The target is a UPF0033 domain-containing protein from Aeromonas.

Target sequence: MERVDLRALRCPEPLIRVKLWLREAATGETRELLLSDPGSRRDIPRYLTRMGHHWETCEESADHLHLRVQVCHKELL

Starting antibody Fv, numbered sequentially along each chain: VH: EVQLVQSGAEVKKPGASVKVSCKASGYTFAFQSMHWVRQAPGQGLEWMGRIFLDDGETNYAQKFQGRVTMTRDTSISTAYMELSRLRSDDTAVYYCARDNLRYWGQGTLVTVSS VL: QSVLTQPPSVSEAPRQRVTISCSGSSSNMGSYPIHWYQQLPGKAPKLLIYYTNTRAAGVSDRFSGSKSGTSASLAISGLQSEDEADYYCAASDSSGRDTVFGGGTKLTVL

Structure prediction before any mutation:
């Protein structure tokens, strides 16, 4: 499982990177994300939920959030 | 660890309403969705709808549109499902389930009898 | 909308292998992964397999999942008496917003 460290980035850059990945990723593809920016720690889980992707918290502290994400596209008939 | 604890069993008359609660644990709770699924005695699972816990936006299965209301109170990490105009075929165990149906509550039996 | 069809029951002897099928339409089976749930008598459903073939945490490797076209299968090897349960498949409906469950399959270990 690929781990992507976004902790050095500030809002909105982590979310932009996640959206770009999700656009090209296949359903079932997985990735771990490391986040520190408070905006990104709020906005990325919210976005994943609204788009229907699976995510869970691997680790959380005051300074960072570690997510595991699995892509689930709604589309393509 | 995610845990979901539901309110206790209820007995209702036809035409009444029931409101089932589901208390969740976890600090990322507000960014997940909560689903409600029911199961009539001897029958399969039936999805009723979901609520987004951050702003309360809902999506209801067509069968329940107009009779079901899903709400939440984020200050106590609790979601609610209310079903109105009950009839005998609403007798079922009602489950809450979180994180795309990964974590389930213990179920709440609602019996509708005359 | 979409219907997921499962056999109502299957049975097999201890230590043998069984498969449980789940058939759907291209609009849900071809678009979204299949999830599998185990429901022991009197208990809430438990996630076994998500995204077609990934075991949930703590689930024995005796359980496996697969999908081909509009058909999915749950396989259970080395059957044990504690595997007696109802098994449900689930996927998104044609709109992608709603969840649909199969009718359920009762497994008996003879």
């Amino acid at each position: 499982m690929e781990r992507v460290d976004l902790r050095a980035l500030r809002c909105p850059e982590p979310l932009i990177r996640v959206k770009l990945w999700l656009r090209e990723a296949a359903t079932g593809e997985t990735r771990e994300l490391l986040l520190s920016d408070p905006g990104s720690r709020r906005d990325i889980p919210r976005y994943l939920t609204r788009m229907g992707h699976h995510w869970e918290t691997c680790e959380e502290s005051a300074d960072h959030l570690h997510l595991r994400v699995q892509v689930c596209h709604k589309e393509l008939l | 660890e995610v845990q979901l604890v539901q309110s206790g069993a209820e007995v209702k008359k036809p035409g009444a309403s029931v409101k089932v609660s589901c208390k969740a644990s976890g600090y990322t709770f507000a960014f997940q969705s909560m689903h409600w699924v029911r199961q009539a005695p001897g029958q399969g699972l039936e999805w009723m709808g979901r609520i987004f816990l951050d702003d309360g936006e809902t999506n209801y299965a067509q069968k329940f549109q107009g009779r079901v209301t899903m709400t939440r109170d984020t200050s106590i990490s609790t979601a609610y499902m209310e079903l109105s105009r009950l009839r005998s075929d609403d007798t079922a165990v009602y489950y809450c389930a979180r994180d795309n149906l990964r974590y389930w509550g213990q179920g709440t039996l609602v019996t509708v009898s005359s | 909308q979409s219907v997921l069809t499962q056999p109502p029951s299957v049975s097999e002897a201890p230590r043998q292998r069984v498969t449980i099928s789940c058939s759907g339409s291209s609009s849900n089976m071809g678009s979204y992964p299949i999830h599998w749930y185990q429901q022991l008598p009197g208990k809430a459903p438990k996630l076994l397999i998500y995204y077609t073939n990934t075991r949930a945490a703590g689930v024995s490797d005796r359980f496996s999942g697969s999908k081909s076209g509009t058909s999915a299968s749950l396989a259970i090897s080395g059957l044990q008496s504690e595997d007696e349960a109802d098994y449900y498949c689930a996927a998104s409906d044609s709109s992608g917003r709603d969840t649909v469950f199969g009718g359920g399959t009762k497994l008996t270990v003879l």

All structures and outcomes here are model predictions, not experimental results.

## Variant 1

The first changes are VH S33R + D54L. S33, in CDR-H1, only grazes target T49, while D54, in CDR-H2, lies against target R46 and forms salt bridges with R46 and R50.

Predicted affinity decreases sharply, and no reliable pose emerges. Losing an acid and adding a positive charge near two target arginines could both hurt. The starting design remains the parent.

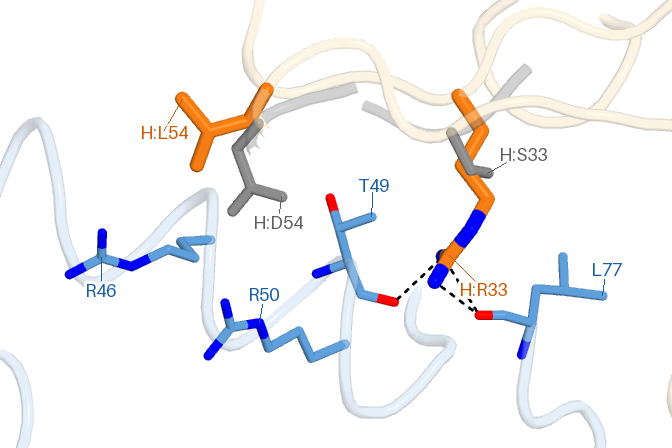
VH S33R + D54L near target R46, T49 and R50, with old side chains gray, new ones orange and target residues blue. Dashes in these pictures mark polar contacts in a single prediction; only those that persist from model to model count as bonds in the text.

## Variant 2

Next comes VH R102T + VL Y51L. R102, in CDR-H3, packs against target H54 and hydrogen-bonds to it. Y51, in CDR-L2, rests on target C72.

Predicted affinity decreases, leaving the binding mode uncertain. Both replacements are smaller and may fall short of their partners.

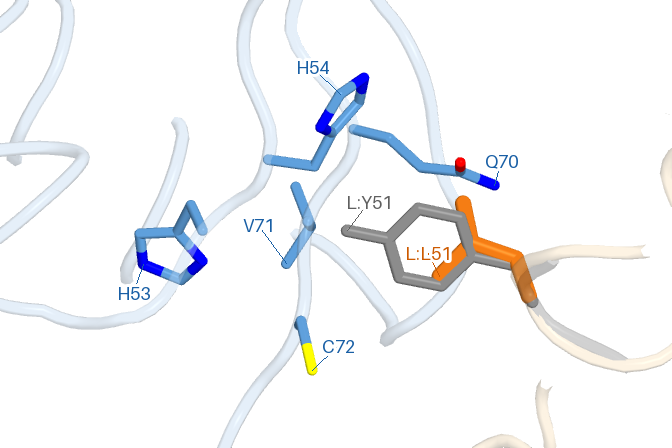
VL Y51L on the parent's pose, near target H54, Q70 and C72.

## Variant 3

VH D54P changes only the aspartate that pairs with target R46 and R50.

The result is a decrease in predicted affinity, without a dependable pose. Proline cannot form salt bridges, and it may also strain the loop.

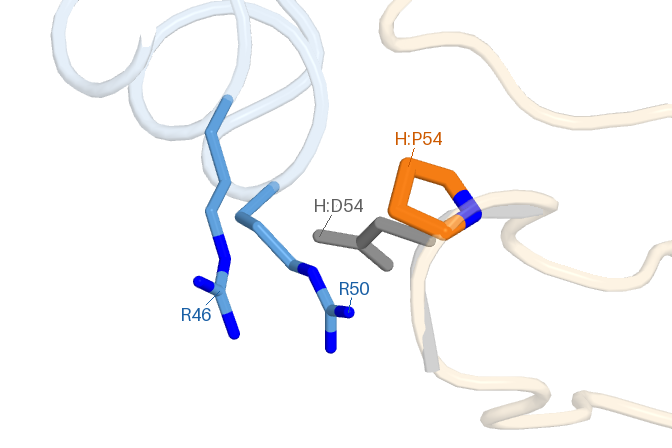
VH D54P on the parent's pose, beside target R46 and R50.

## Variant 4

In VH F52W + VL T54N, the outgoing CDR-H2 phenylalanine packs against target T49 and R50. The CDR-L2 threonine just brushes target Q70.

Predicted affinity decreases steeply, and the model cannot place the antibody with confidence. Tryptophan may be too bulky against the target helix, although it is not tested alone.

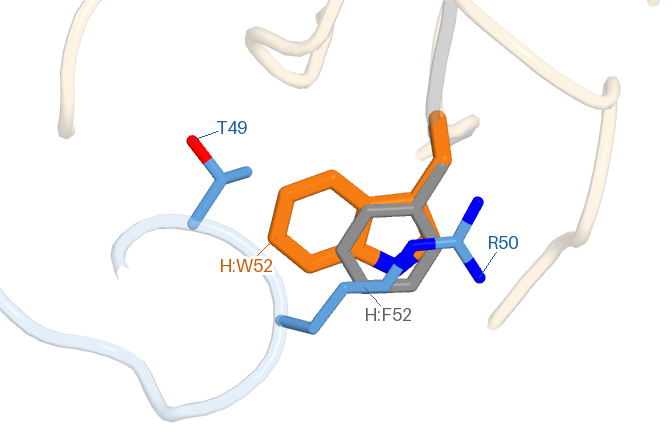
VH F52W on the parent's pose, beside target T49 and R50.

## Variant 5

VH D99K reverses a charge in CDR-H3. The aspartate hydrogen-bonds to target H54 but sits near another acid, target E56.

There is a large decrease in predicted affinity, with no convincing pose. Lysine might seem a good partner for E56, but it is longer and cannot accept a hydrogen bond, so it may fit this spot poorly.

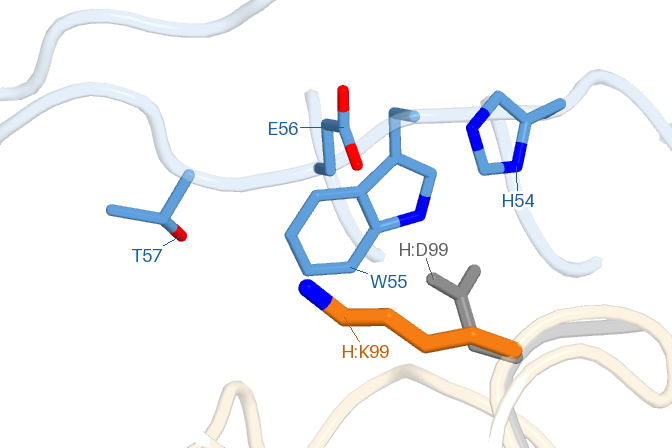
VH D99K on the parent's pose, near target H54, W55 and E56.

## Variant 6

VH N100K + R102L alters CDR-H3 twice. N100 makes glancing contact with target G52, and R102 holds target H54.

Predicted affinity decreases, and the pose is unresolved. Leucine cannot supply arginine's hydrogen bond, though the lysine may share the blame.

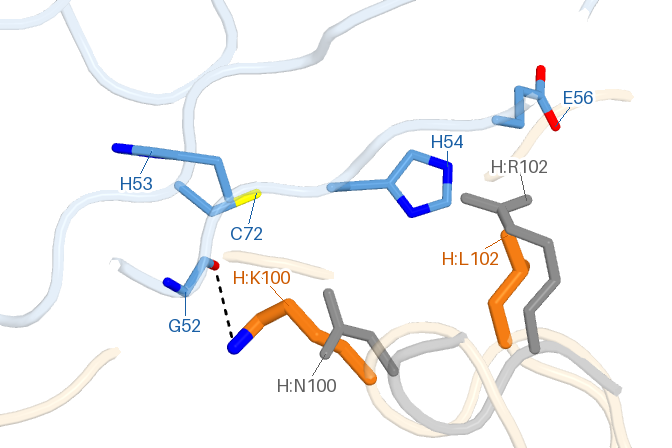
VH N100K + R102L near target G52, H53 and H54.

## Variant 7

VH F52G removes the ring that lies against target T49 and R50.

Predicted affinity decreases substantially, and no trustworthy complex forms. Glycine probably leaves a gap and loosens the loop. Together with variant 4, this suggests that phenylalanine is about the right size.

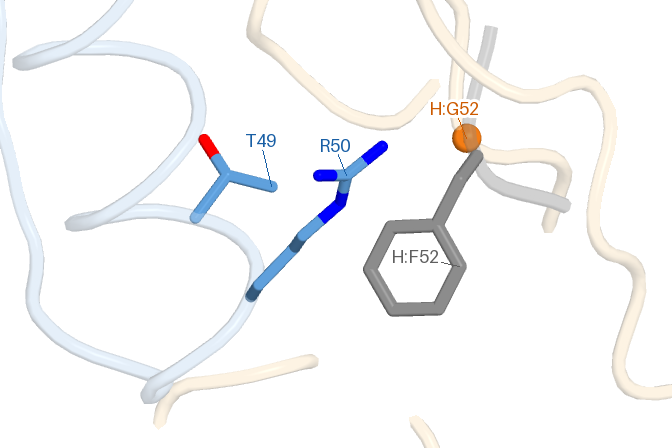
VH F52G beside target T49 and R50.

## Variant 8

VL T54N + S94V changes two residues that do little at the interface. T54 skims target Q70, and S94, in CDR-L3, has no lasting contact.

Predicted affinity increases, and this variant becomes the parent. The pose shifts, with N54 meeting target T27 and V94 packing against target M51 and H73. VH Y103 gains contact with target H54, VL Y50 with target C72, and VL Y51 with target H73. Valine plausibly suits the nonpolar methionine, but neither change can be credited alone.

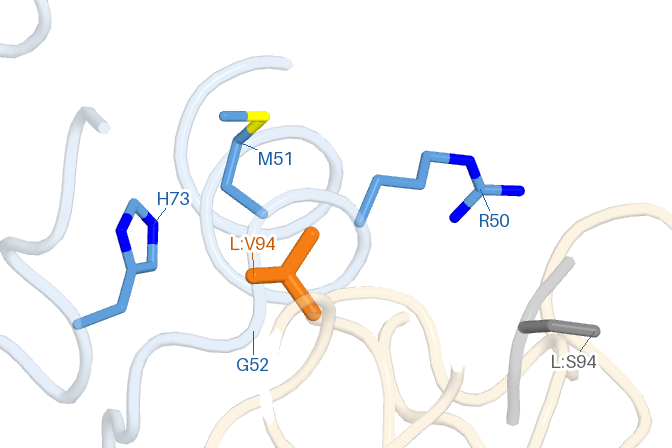
VL S94V near target M51 and H73, with the parent laid onto the new pose.

## Variant 9

Now VH F31Y + D55W is tried. F31, in CDR-H1, packs against target R42, P45 and W55, with a backbone hydrogen bond to T49. VH D55 forms a salt bridge with target R50.

Predicted affinity decreases markedly, with no clear pose. Trading a salt bridge for a bulky ring is a plausible cause, though the tyrosine may also contribute.

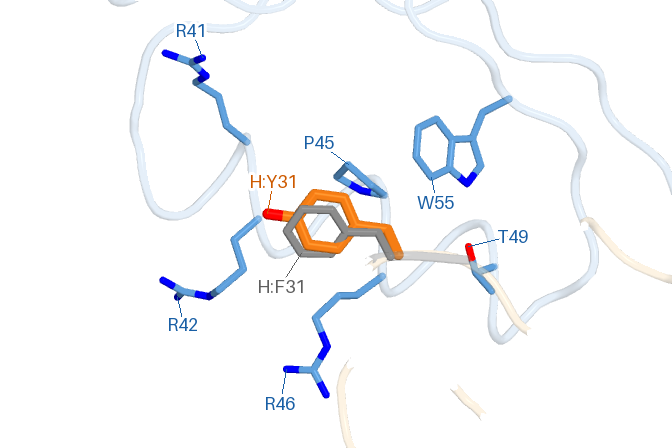
VH F31Y on the parent's pose, near target R42, P45 and W55.

## Variant 10

VH F31N + S33L replaces the same phenylalanine, along with the serine at the edge of target T49.

A large decrease in predicted affinity follows, and the placement is unreliable. Both variants that enlarge VH S33 fare badly, hinting at limited room there, but each carries a second change.

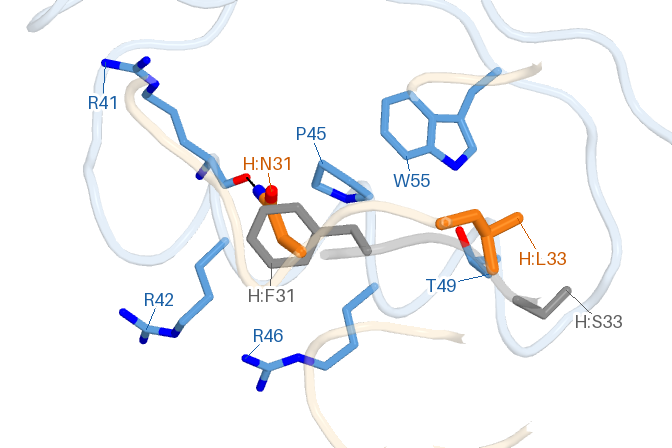
VH F31N + S33L near target P45, T49 and W55.

## Variant 11

VH R102H is a single change to the arginine that packs against and hydrogen-bonds to target H54.

Predicted affinity decreases. Histidine keeps the packing but loses the hydrogen bond, and VL V94 loses contact with target M51. Arginine's reach and hydrogen bonding seem to matter beyond simply touching H54.

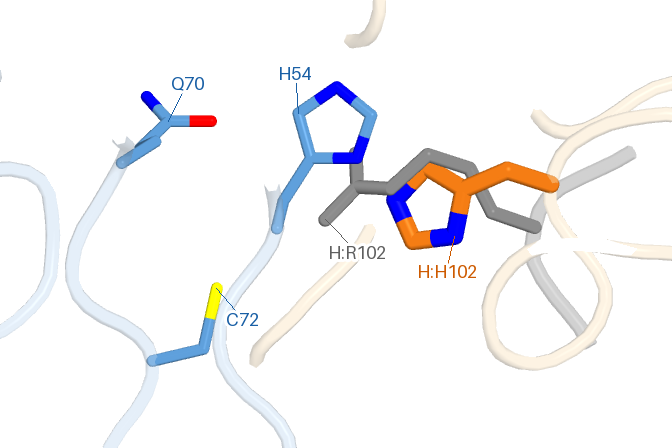
VH R102H near target H54, Q70 and C72.

## Variant 12

VH F31N + VL P33H pairs the phenylalanine on target R42, P45 and W55 with a CDR-L1 proline that has no regular contact.

Here predicted affinity increases, and both changes are carried forward. N31 gives up target R42 but keeps P45, W55 and the backbone hydrogen bond to T49. VL H33 packs against and hydrogen-bonds to target E75, which VL V94 now touches too.

Histidine can donate a hydrogen bond to glutamate, which may explain part of the gain. Since asparagine is tolerated here, S33L becomes the likelier problem in variant 10.

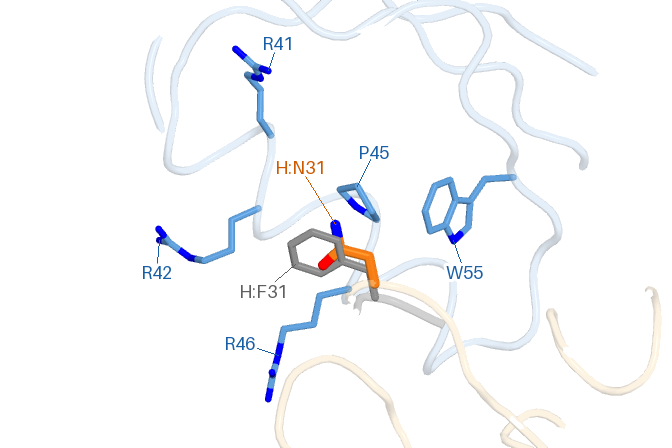
VH F31N near target P45, R46 and W55.

## Variant 13

VH R102Q + VL V94R changes the partner of target H54 and the valine nestled among target M51, H73, E75 and L77.

Predicted affinity decreases greatly, and the model settles on no firm pose. Glutamine lacks arginine's reach, while a long, charged residue may suit valine's partly nonpolar site poorly.

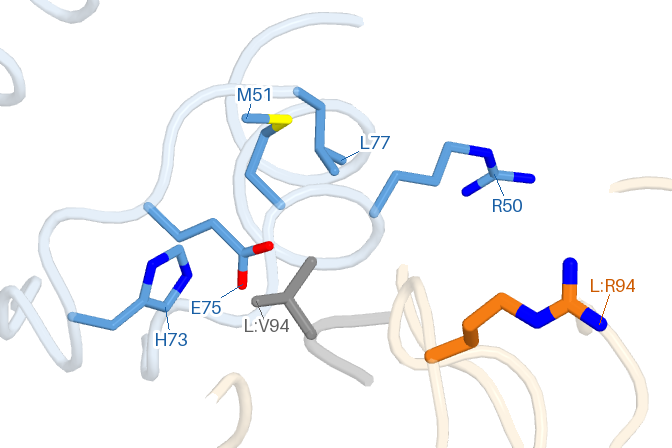
VL V94R on the parent's pose, near target M51, H73, E75 and L77.

## Variant 14

VH F52P + D55A returns to CDR-H2. F52 lies against target T49 and R50, and D55 now forms salt bridges with both R46 and R50.

The decrease in predicted affinity is large, and the pose is uncertain. Removing the ring and an acid together probably weakens the loop's hold on the helix.

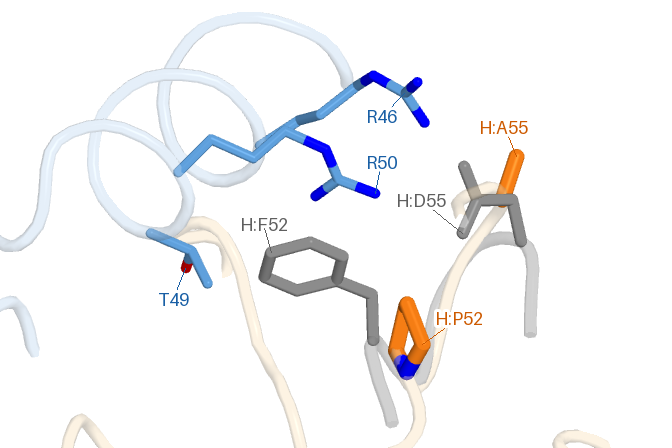
VH F52P + D55A on the parent's pose, near target R46, T49 and R50.

## Variant 15

VH Q32H changes a CDR-H1 glutamine that packs against target W55 and hydrogen-bonds to its backbone.

Predicted affinity increases, making this the new parent. H32 keeps the packing without the hydrogen bond. VH N31 gains a hydrogen bond to target R46, and VH D54 packs against that arginine. Three other contacts disappear: VH Y27 with target T57, the VH D55 salt bridge to target R46, and the VH D99 hydrogen bond to target H54.

A flat ring may sit better against tryptophan, but these mixed shifts do not fully explain the gain.

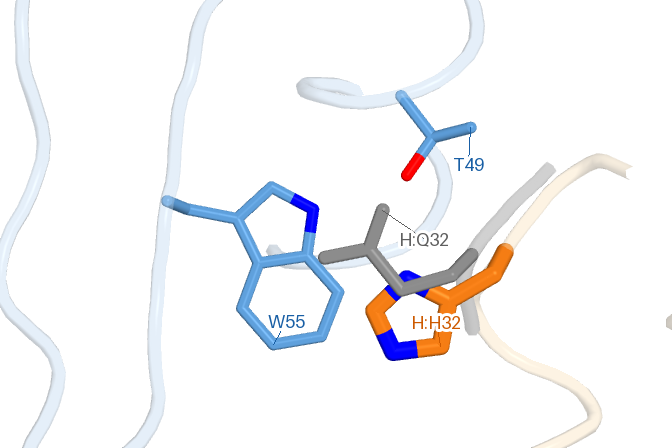
VH Q32H beside target T49 and W55.

## Variant 16

VH D54Q replaces the aspartate that rests on target R46 and forms a salt bridge with R50.

Predicted affinity decreases sharply, without a credible pose. Glutamine is polar but uncharged and longer, which suggests that this position needs a short acid.

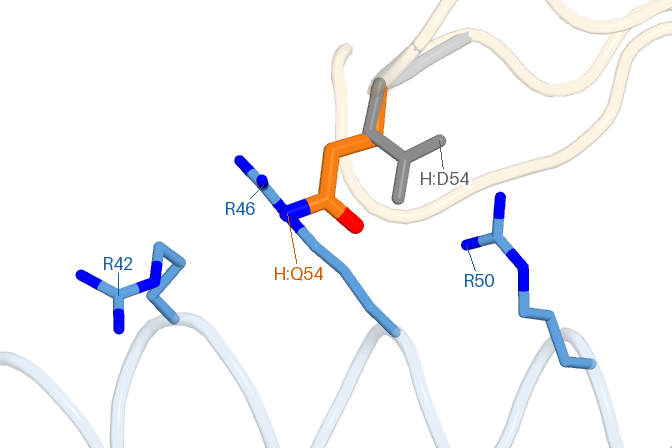
VH D54Q on the parent's pose, near target R42, R46 and R50.

## Variant 17

VL G30P alters a CDR-L1 glycine with no persistent target contact.

Predicted affinity is essentially unchanged, so the parent stays. Proline makes no stable contact either, and the loop appears to tolerate it.

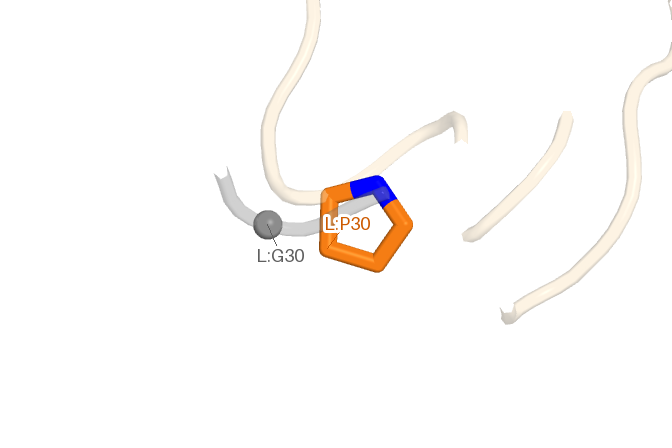
VL G30P, with no target residue close enough to draw.

## Variant 18

In VH R102E + VL S95L, the arginine bonded to target H54 changes along with a CDR-L3 serine that lightly touches target R50.

Predicted affinity decreases. The pose shifts and E102 loses steady contact with the target. L95 makes a backbone hydrogen bond to target K74, and VH E57 gains a salt bridge to target R50. However, VL Y50, Y51 and V94 lose their packing on target C72, H73 and M51, respectively. Those losses, with that of H54, probably outweigh the gains.

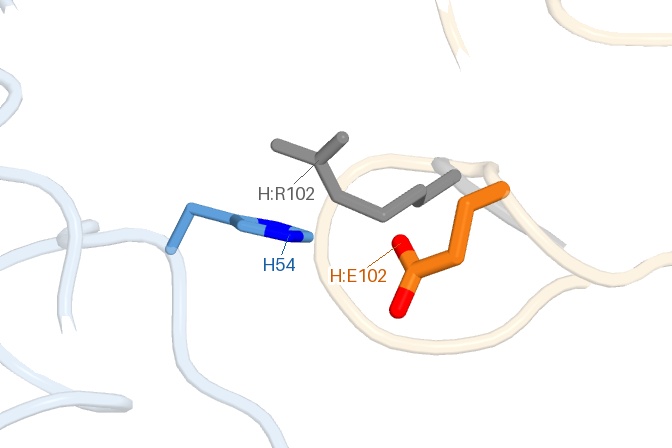
VH R102E beside target H54.

## What the predictions favor

The best design is variant 15, carrying VH F31N + Q32H and VL P33H + T54N + S94V. Its predicted affinity is far higher than the starting design's, and its modelled interface is moderately confident.

Final sequence: VH: EVQLVQSGAEVKKPGASVKVSCKASGYTFANHSMHWVRQAPGQGLEWMGRIFLDDGETNYAQKFQGRVTMTRDTSISTAYMELSRLRSDDTAVYYCARDNLRYWGQGTLVTVSS VL: QSVLTQPPSVSEAPRQRVTISCSGSSSNMGSYHIHWYQQLPGKAPKLLIYYTNNRAAGVSDRFSGSKSGTSASLAISGLQSEDEADYYCAASDVSGRDTVFGGGTKLTVL

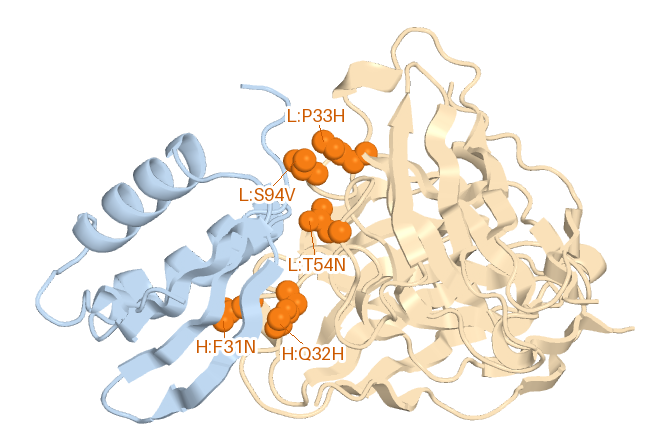
The final complex, with the target pale blue, the antibody pale orange and side chains that differ from the start as orange spheres.

On the target helix bearing R46 and R50, the predictions favor aspartates at VH 54 and 55, with phenylalanine at VH 52 against R50. Nearby, VH N31 hydrogen-bonds to target R46 and T49, and joins VH H32 against target W55. Target H54 is best served by the long hydrogen-bond donor VH R102.

On the VL side, the favored design places Y50 and Y51 across target Q70, C72 and H73, a small nonpolar V94 against target M51 and H73, and H33 against target E75. V94 and H33 each fill a position that had no steady contact, though neither is tested alone.

The predictions argue against removing the charge at VH D54, shrinking VH F52, replacing VH R102 or putting lysine at VH 99. Evidence from paired changes also cautions against bulky residues at VH 33, 52 and 55, and against arginine at VL 94.